Engineer: The target is an MTH1187 family thiamine-binding protein from the TACK group: MTVVADLSIMPVGEGTSLSKYVKRAVEELKRFGLKVDVGAMSTSVEAETTEEIFKAFEKAKEALFEMGAKRVYMVIKIDERRDKPISIESKKSAVLK

The starting nanobody, numbered sequentially along its chain, is: EVQLVESGGGLVQPGGSLRLSCAASGRIGIIENMGWYRQAPGKGRELVAGIPVPGDVTGYADSVKGRFTISRDNAKNTLYLQMNSLRPEDTAVYYCAFLIDLLTDDELVSYDYWGQGTLVTVSS

Backbone model:
Amino acid sequence: MTVVADLSIMPVGEGTSLSKYVKRAVEELKRFGLKVDVGAMSTSVEAETTEEIFKAFEKAKEALFEMGAKRVYMVIKIDERRDKPISIESKKSAVLK
Amino acid sequence: EVQLVESGGGLVQPGGSLRLSCAASGRIGIIENMGWYRQAPGKGRELVAGIPVPGDVTGYADSVKGRFTISRDNAKNTLYLQMNSLRPEDTAVYYCAFLIDLLTDDELVSYDYWGQGTLVTVSS
């Protein structure tokens, strides 16, 4: 039932520190009401639908343009399961055991 | 079982150069993103440079742009950071991080792995 997605997002070219852009993107994801886990090279989110994922990631992208980015690069991976529940935590547990 | 090992750190004078390497070993799935972080004494870790796959897009912290170059060797699963025109403020432990896709226990996972760090000291 739950969707888990990963977002890697960065501005390309000029700009302020990469960490400021990533922080802003995370803030937008949290404002959208998604459970968020910030990793080193991507941010993971949980949602009920892929529509929520696309809306949230669109807002994160637009926030980077508002900060002054002229080109934004995104890599999005989505895992939707309708056969059993998934979560960020269940996926982490599968790797760490 | 993925292990990342950094190398190439050391003591260098201001204006000098170093090349850091980070090699991945073990059961490596699909590498999706790679980057370098650094942590100066008394400070938190900061992202220095990133190079997502396919490697034609790079991002840099403002403090290193124009001086540092991130690159990768896909055949060796190795990440590099060429550091030129080094300054005392570049002194830090440098860590590599890889985002790797794995299939394990019926889960499709994107997971960040970290190296143990390599020290770079820039002083006269």

Analyst: The structures and binding effects here are all computed, and however plausible, none is measured.

Engineer: What do the nanobody substitutions Asp106Lys and Val109Ile, both in CDR3, do?

Analyst: They are predicted to destabilize the complex, so the starting design remains the reference. Asp106 has a salt bridge and a backbone hydrogen bond to target Arg81, whereas lysine finds no lasting partner. Ile109 packs against target Lys91 and Val95 as valine does, but binder Thr104 and Asp105 lose their contacts. Charge repulsion may contribute, though neither substitution is isolated.

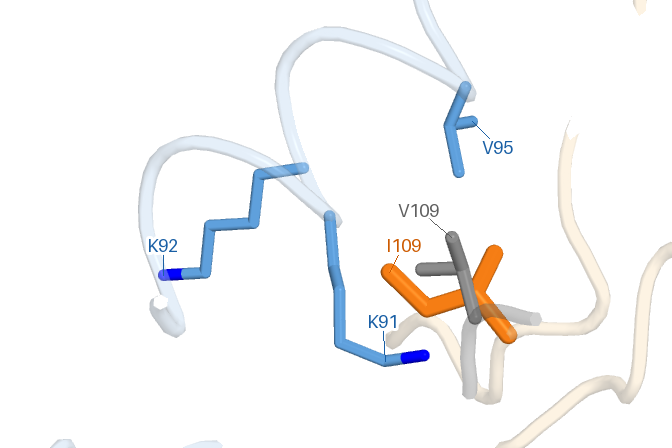
Val109Ile beside target Lys91, Lys92 and Val95, with the old side chain gray, the new one orange and target residues blue. Here and below, any dashes link polar atoms that lie close in one sampled model; the description keeps to bonds found in a majority of the models.

Engineer: What about Leu99Tyr in CDR3?

Analyst: This variant is a far poorer predicted binder. Leucine rests against target Met41 and Ser42, while tyrosine yields no reliable model of the complex. The large polar ring may not fit a space that suits leucine.

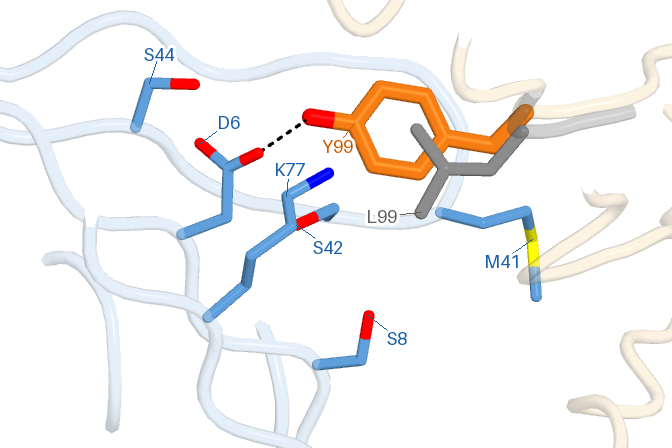
Leu99Tyr among target Asp6, Ser8, Met41, Ser42 and Lys77.

Engineer: And Asp112Asn, further along CDR3?

Analyst: It is predicted to stabilize the complex and becomes the reference. Aspartate lies against the target's Gly39 to Met41 loop, hydrogen bonding to the Ala40 and Met41 backbone. Asparagine, whose amide can both donate and accept, keeps the Met41 bond and trades the other for one to Ser42. Binder Glu32 and Asp106 also gain salt bridges to target Lys77 and Lys84, respectively.

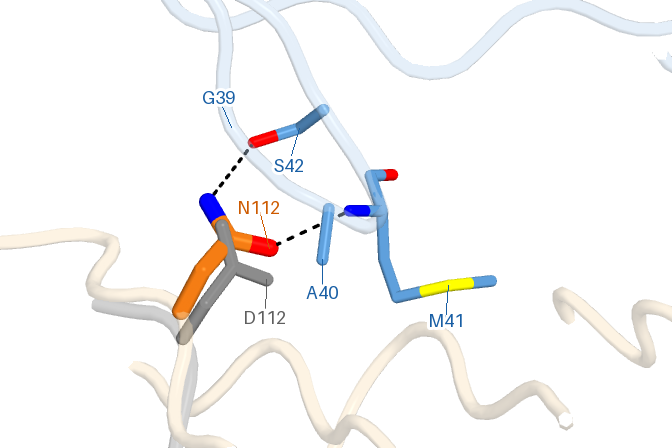
Asp112Asn beside target Gly39, Ala40, Met41 and Ser42.

Engineer: How does Gly59Ser in CDR2 fare with Phe98Trp in CDR3?

Analyst: Predicted binding is much weaker. Ser59 packs against target Met10 and Leu18, which glycine only grazes, and hydrogen bonds to the Pro11 backbone. Position 98 stays marginal to target Met41, and binder Asp106 loses its bridge to target Lys84. These contacts hardly explain so large a drop.

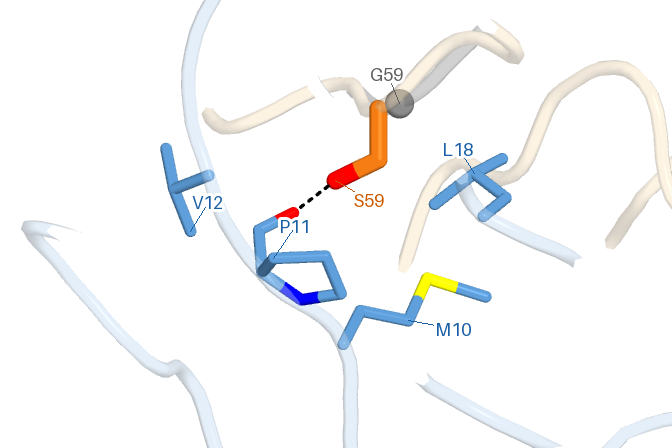
Gly59Ser near target Met10, Pro11, Val12 and Leu18.

Engineer: What happens with Pro52Met in CDR2 and Leu108Ile in CDR3?

Analyst: The pair gives a better predicted binder, and both are carried forward. Proline covers target Met10 and Tyr73, while the longer, flexible methionine also reaches Ser8, Ile9 and Val75 on the strands. Binder Pro54 gains a backbone hydrogen bond to target Tyr73, and position 108 keeps its own to target Lys91. Broader packing is a plausible cause, but the substitutions are not separated.

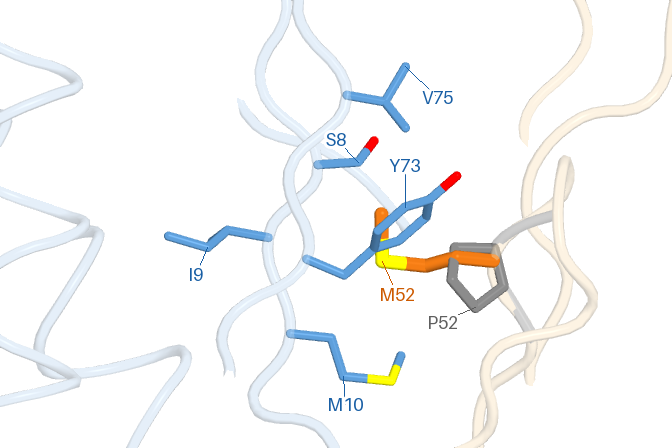
Pro52Met against target Ser8, Ile9, Met10, Tyr73 and Val75.

Engineer: Suppose CDR3 takes Asp106Arg and Tyr111Arg.

Analyst: That is predicted to destabilize the complex greatly. Arg106 loses aspartate's hold on target Arg81 and Lys84. Tyr111 lies across target Lys92, Val95 and Leu96 on a helix, but arginine retains only Leu96. Added positive charge near basic residues and lost aromatic packing could both matter.

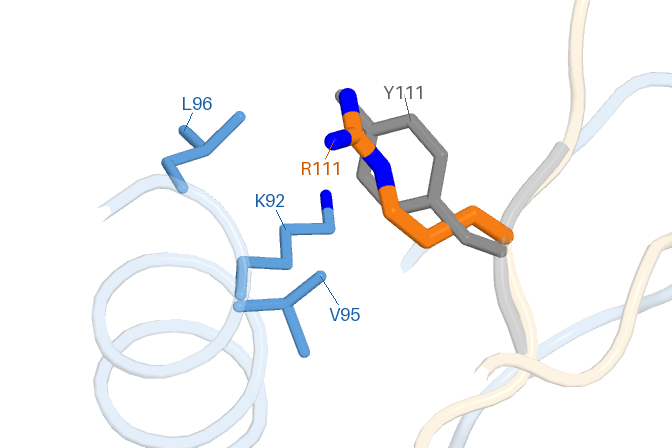
Tyr111Arg beside target Lys92, Val95 and Leu96.

Engineer: And Asp106Asn alone?

Analyst: Predicted binding is essentially unchanged, and the reference keeps aspartate. Asparagine gives up the salt bridges to target Arg81 and Lys84 but preserves the backbone hydrogen bond to Arg81. The bridges therefore seem dispensable. The backbone bond, absent with lysine or arginine here, may matter more.

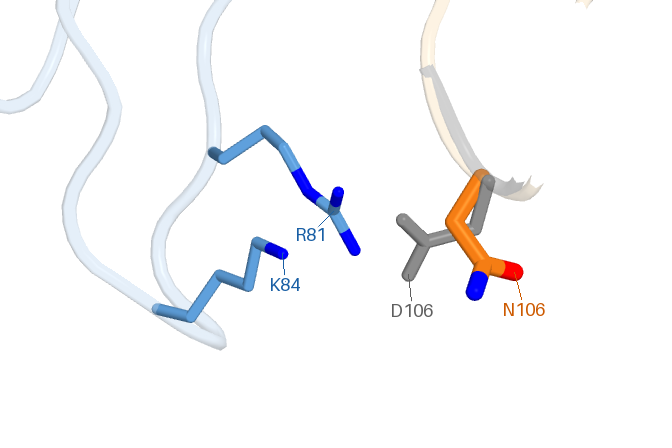
Asp106Asn near target Arg81 and Lys84.

Engineer: What does Tyr113Trp do in CDR3?

Analyst: It makes no real difference to predicted stability and is not kept. The larger ring packs against target Val95, which tyrosine merely brushes, but that extra contact brings no evident benefit.

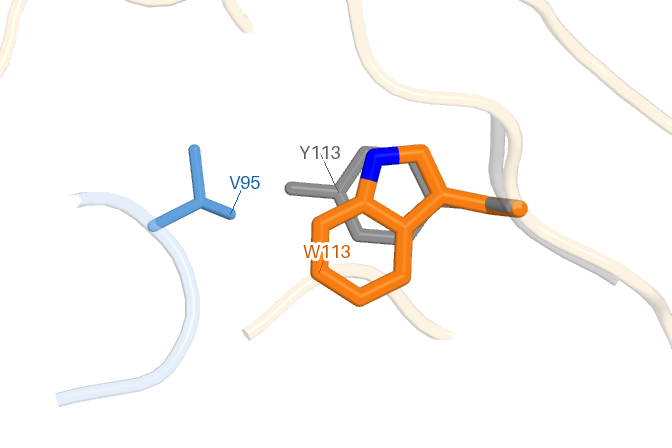
Tyr113Trp next to target Val95.

Engineer: How about Met52Arg in CDR2?

Analyst: The variant is a poorer predicted binder. Arginine hydrogen bonds to target Ser8 and still touches Tyr73, but abandons methionine's packing on Ile9, Met10 and Val75. Binder Asn33, Pro54 and Asp62 lose hydrogen bonds too. This largely nonpolar patch appears to prefer an uncharged side chain.

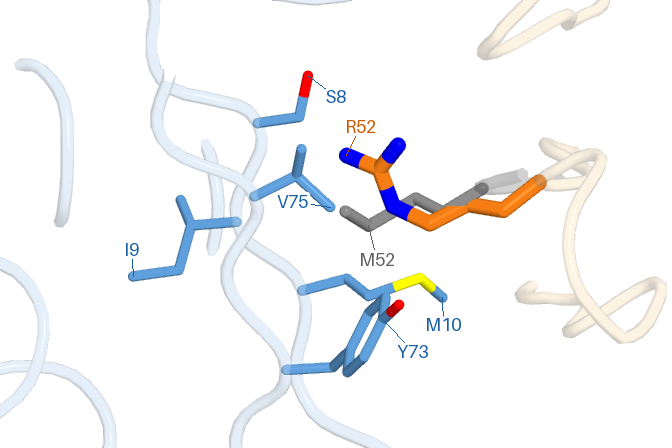
Met52Arg against target Ser8, Ile9, Met10, Tyr73 and Val75.

Engineer: What comes of Leu99Met?

Analyst: It is predicted to destabilize the complex. Methionine packs against target Ser42 just as leucine does in the reference, so the contacts offer no clear explanation. Leucine's branched shape may simply fit better.

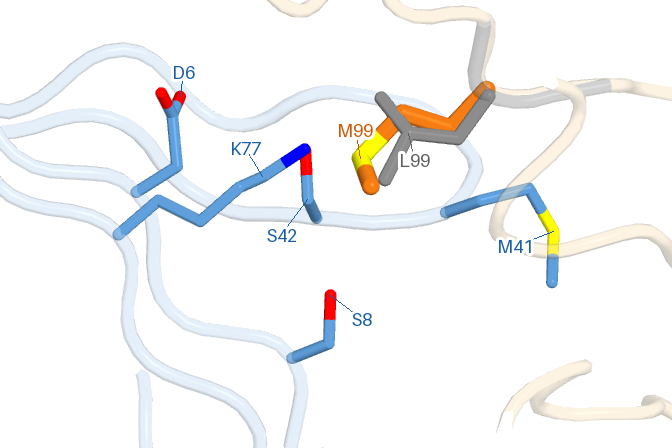
Leu99Met among target Asp6, Ser8, Met41, Ser42 and Lys77.

Engineer: And Leu99Gln?

Analyst: Predicted binding weakens here too. Glutamine replaces packing on target Ser42 with hydrogen bonds to Asp6, Ser8 and Ser42, while binder Asn33 loses its bond to the target Met41 backbone. Together with tyrosine and methionine, this suggests that compact nonpolar shape counts for more here than polar partners.

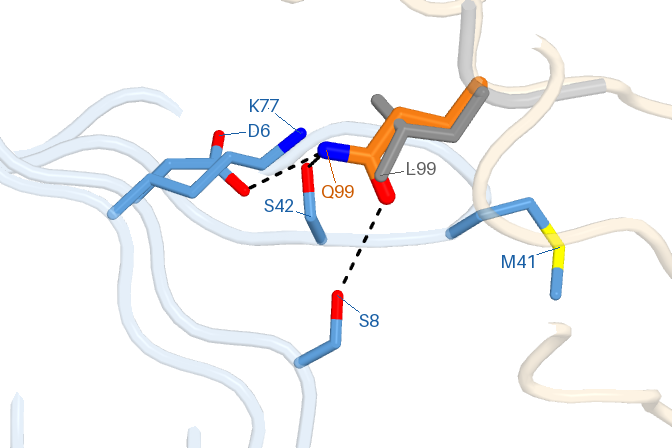
Leu99Gln among target Asp6, Ser8, Met41, Ser42 and Lys77.

Engineer: What about Phe98Met next door?

Analyst: The complex is predicted to be about as stable, so phenylalanine stays. Either side chain only skims target Met41, which fits a position with little direct role in the interface.

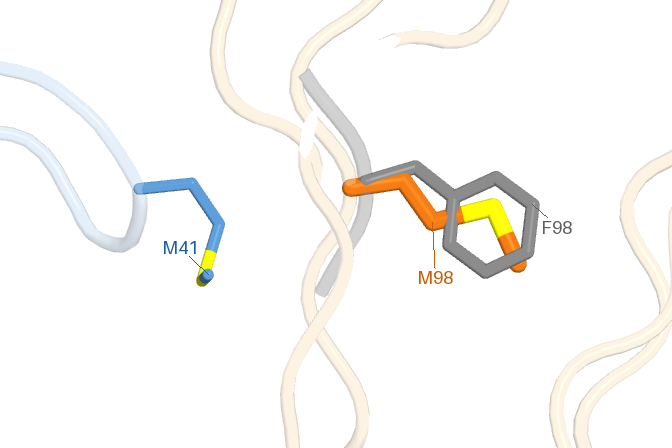
Phe98Met near target Met41.

Engineer: How does Asn112Gly fare?

Analyst: It makes a poorer predicted binder. Asparagine packs against target Gly39 and Ala40 and hydrogen bonds to Met41 and Ser42, whereas glycine scarcely reaches Ala40. The binder's framework Tyr37 also shifts from target Ala40 to Met41. A side chain at 112 probably helps seat this loop.

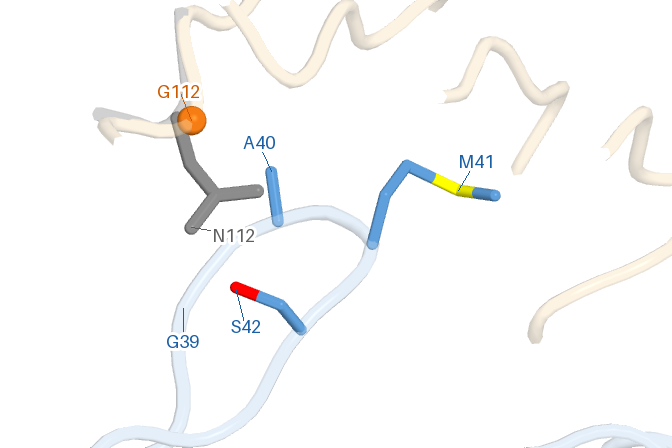
Asn112Gly beside target Gly39, Ala40, Met41 and Ser42.

Engineer: What follows from Val109Ala with Tyr113Asp?

Analyst: Predicted binding falls sharply, and no dependable binding arrangement emerges. In the reference, Val109 packs against target Lys91 and Val95, and Tyr113 lightly touches Val95. Shrinking one and charging the other could strip nonpolar cover from this helix, though their shares are unknown.

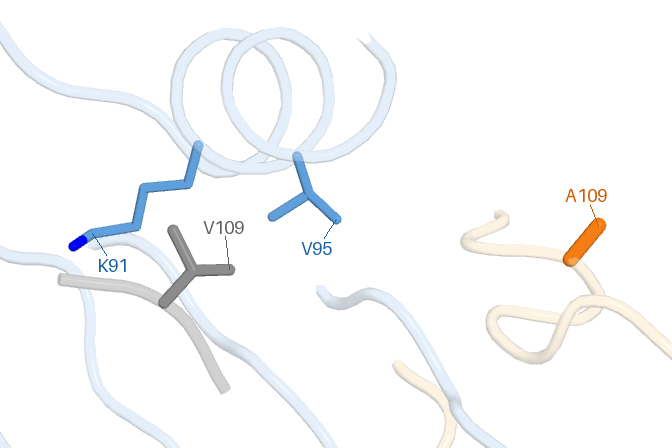
Val109Ala, overlaid on the reference pose, near target Lys91 and Val95.

Engineer: And Gly35Thr in CDR1 with Pro54Ala in CDR2?

Analyst: Together they are predicted to stabilize the complex, giving a new reference. Threonine packs against target Met41, which glycine hardly reaches. The backbone hydrogen bond to target Tyr73 passes from binder position 54 to Gly55, and framework Leu47 gains packing on target Ser19 and Val22. Binder Asn112 loses its bond to target Met41. The interface seems to resettle, and neither substitution can take sole credit.

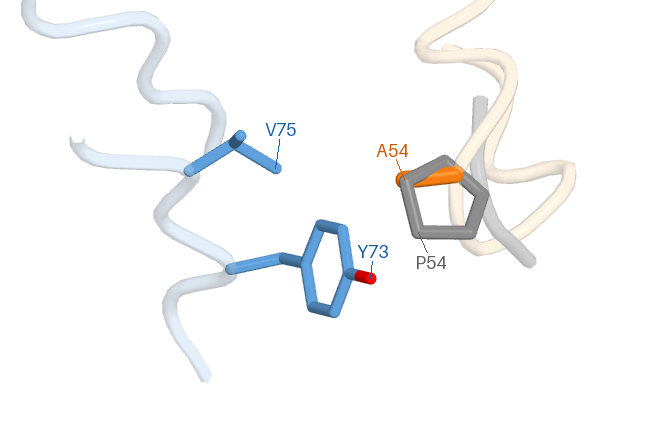
Pro54Ala near target Tyr73 and Val75.

Engineer: What does Asn112Asp, restoring the original residue, do now?

Analyst: It produces a better predicted binder and is carried forward. Both residues hydrogen bond to the target Ala40 backbone. Aspartate loses packing on target Gly39, and binder Leu99 loses it on target Ser42, so contacts do not explain the gain. The preference at 112 has reversed, apparently because its surroundings have changed.

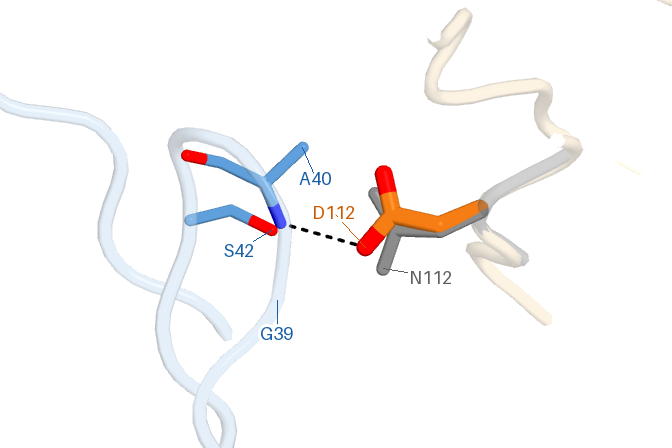
Asn112Asp beside target Gly39, Ala40 and Ser42.

Engineer: How about Ala54Val with Asp112Asn?

Analyst: This pair is predicted to destabilize the complex. Val54 takes over the backbone hydrogen bond to target Tyr73 from binder Gly55. Asn112 regains packing on target Gly39, while binder Tyr37 moves its hydrogen bond from target Ala40 to Met41. Asparagine is already disfavored in this setting, so valine need not be responsible.

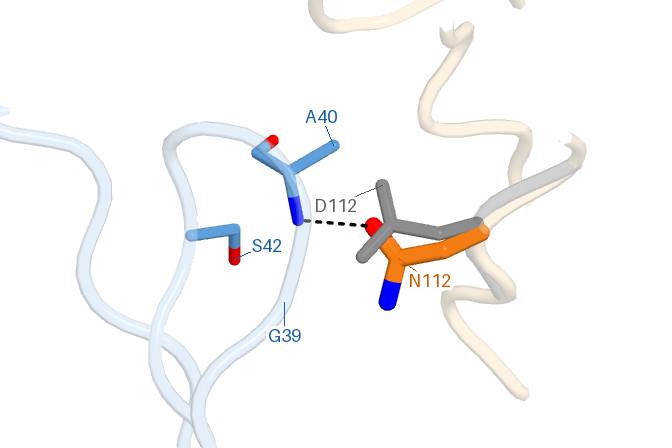
Asp112Asn beside target Gly39, Ala40 and Ser42.

Engineer: What happens with Asp101Arg in CDR3?

Analyst: Predicted stability stays about level, and aspartate is retained. Its salt bridge to target Lys77 gives way to a glancing contact. Binder Glu32 and Ser110 also engage that lysine in the reference, which may make this bridge redundant.

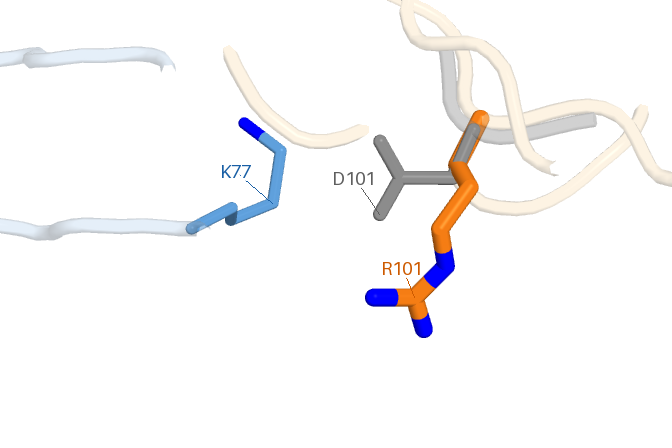
Asp101Arg near target Lys77.

Engineer: And Leu102Ile in the same loop?

Analyst: The variant is neither a better nor a poorer predicted binder, so leucine stays. Both isomers pack against target Val95, suggesting that this contact tolerates either branching pattern.

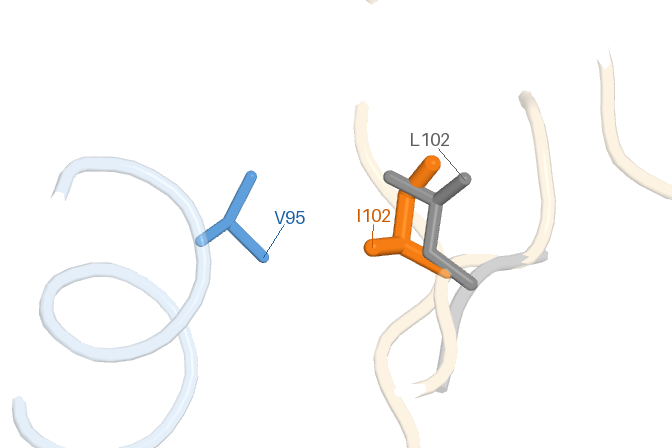
Leu102Ile next to target Val95.

Engineer: Which design comes out best overall?

Analyst: The one carrying Gly35Thr, Pro52Met, Pro54Ala and Leu108Ile, with Asp112 restored. It is a far better predicted binder than the start, with a confidently modelled interface: EVQLVESGGGLVQPGGSLRLSCAASGRIGIIENMTWYRQAPGKGRELVAGIMVAGDVTGYADSVKGRFTISRDNAKNTLYLQMNSLRPEDTAVYYCAFLIDLLTDDEIVSYDYWGQGTLVTVSS

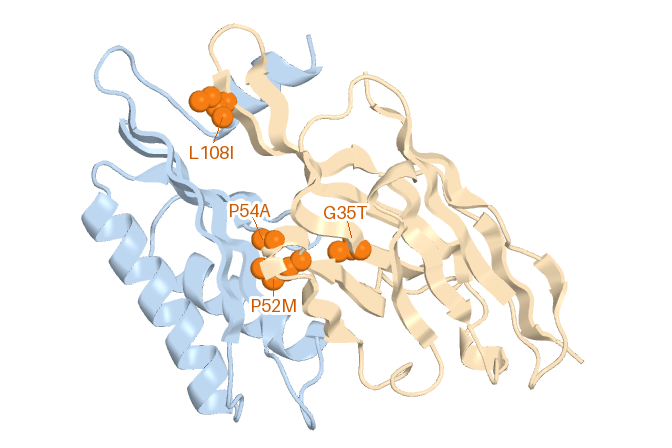
The whole final complex, with the target pale blue, the binder pale orange and side chains that differ from the start as orange spheres.

Engineer: What does this target want from a binder?

Analyst: The predictions favor nonpolar packing supported by backbone hydrogen bonds. On the target's strands, that means a long, uncharged side chain like binder Met52 over Met10, Tyr73 and Val75. Around target Ala40 and Met41, the favored design places binder Asn33, Thr35, Tyr37 and Trp114, with leucine nearby at 99. Position 112 does best with a short polar side chain, aspartate or asparagine depending on its neighbors.

On the helix bearing target Lys91, Val95 and Leu96, the predictions favor keeping the nonpolar cover of binder Leu102, Val109 and Tyr111. Binder 106 can be aspartate or asparagine, both preserving the backbone bond to target Arg81, and the salt bridges from 101 and 106 each appear optional.

The predictions argue against arginine at binder 52, glycine at 112, and tyrosine, methionine or glutamine at 99. Positive charge at 106 or 111, alanine at 109, aspartate at 113, serine at 59 and tryptophan at 98 are also suspect, though each appears only in a paired variant. Extra contacts alone do not assure stronger predicted binding.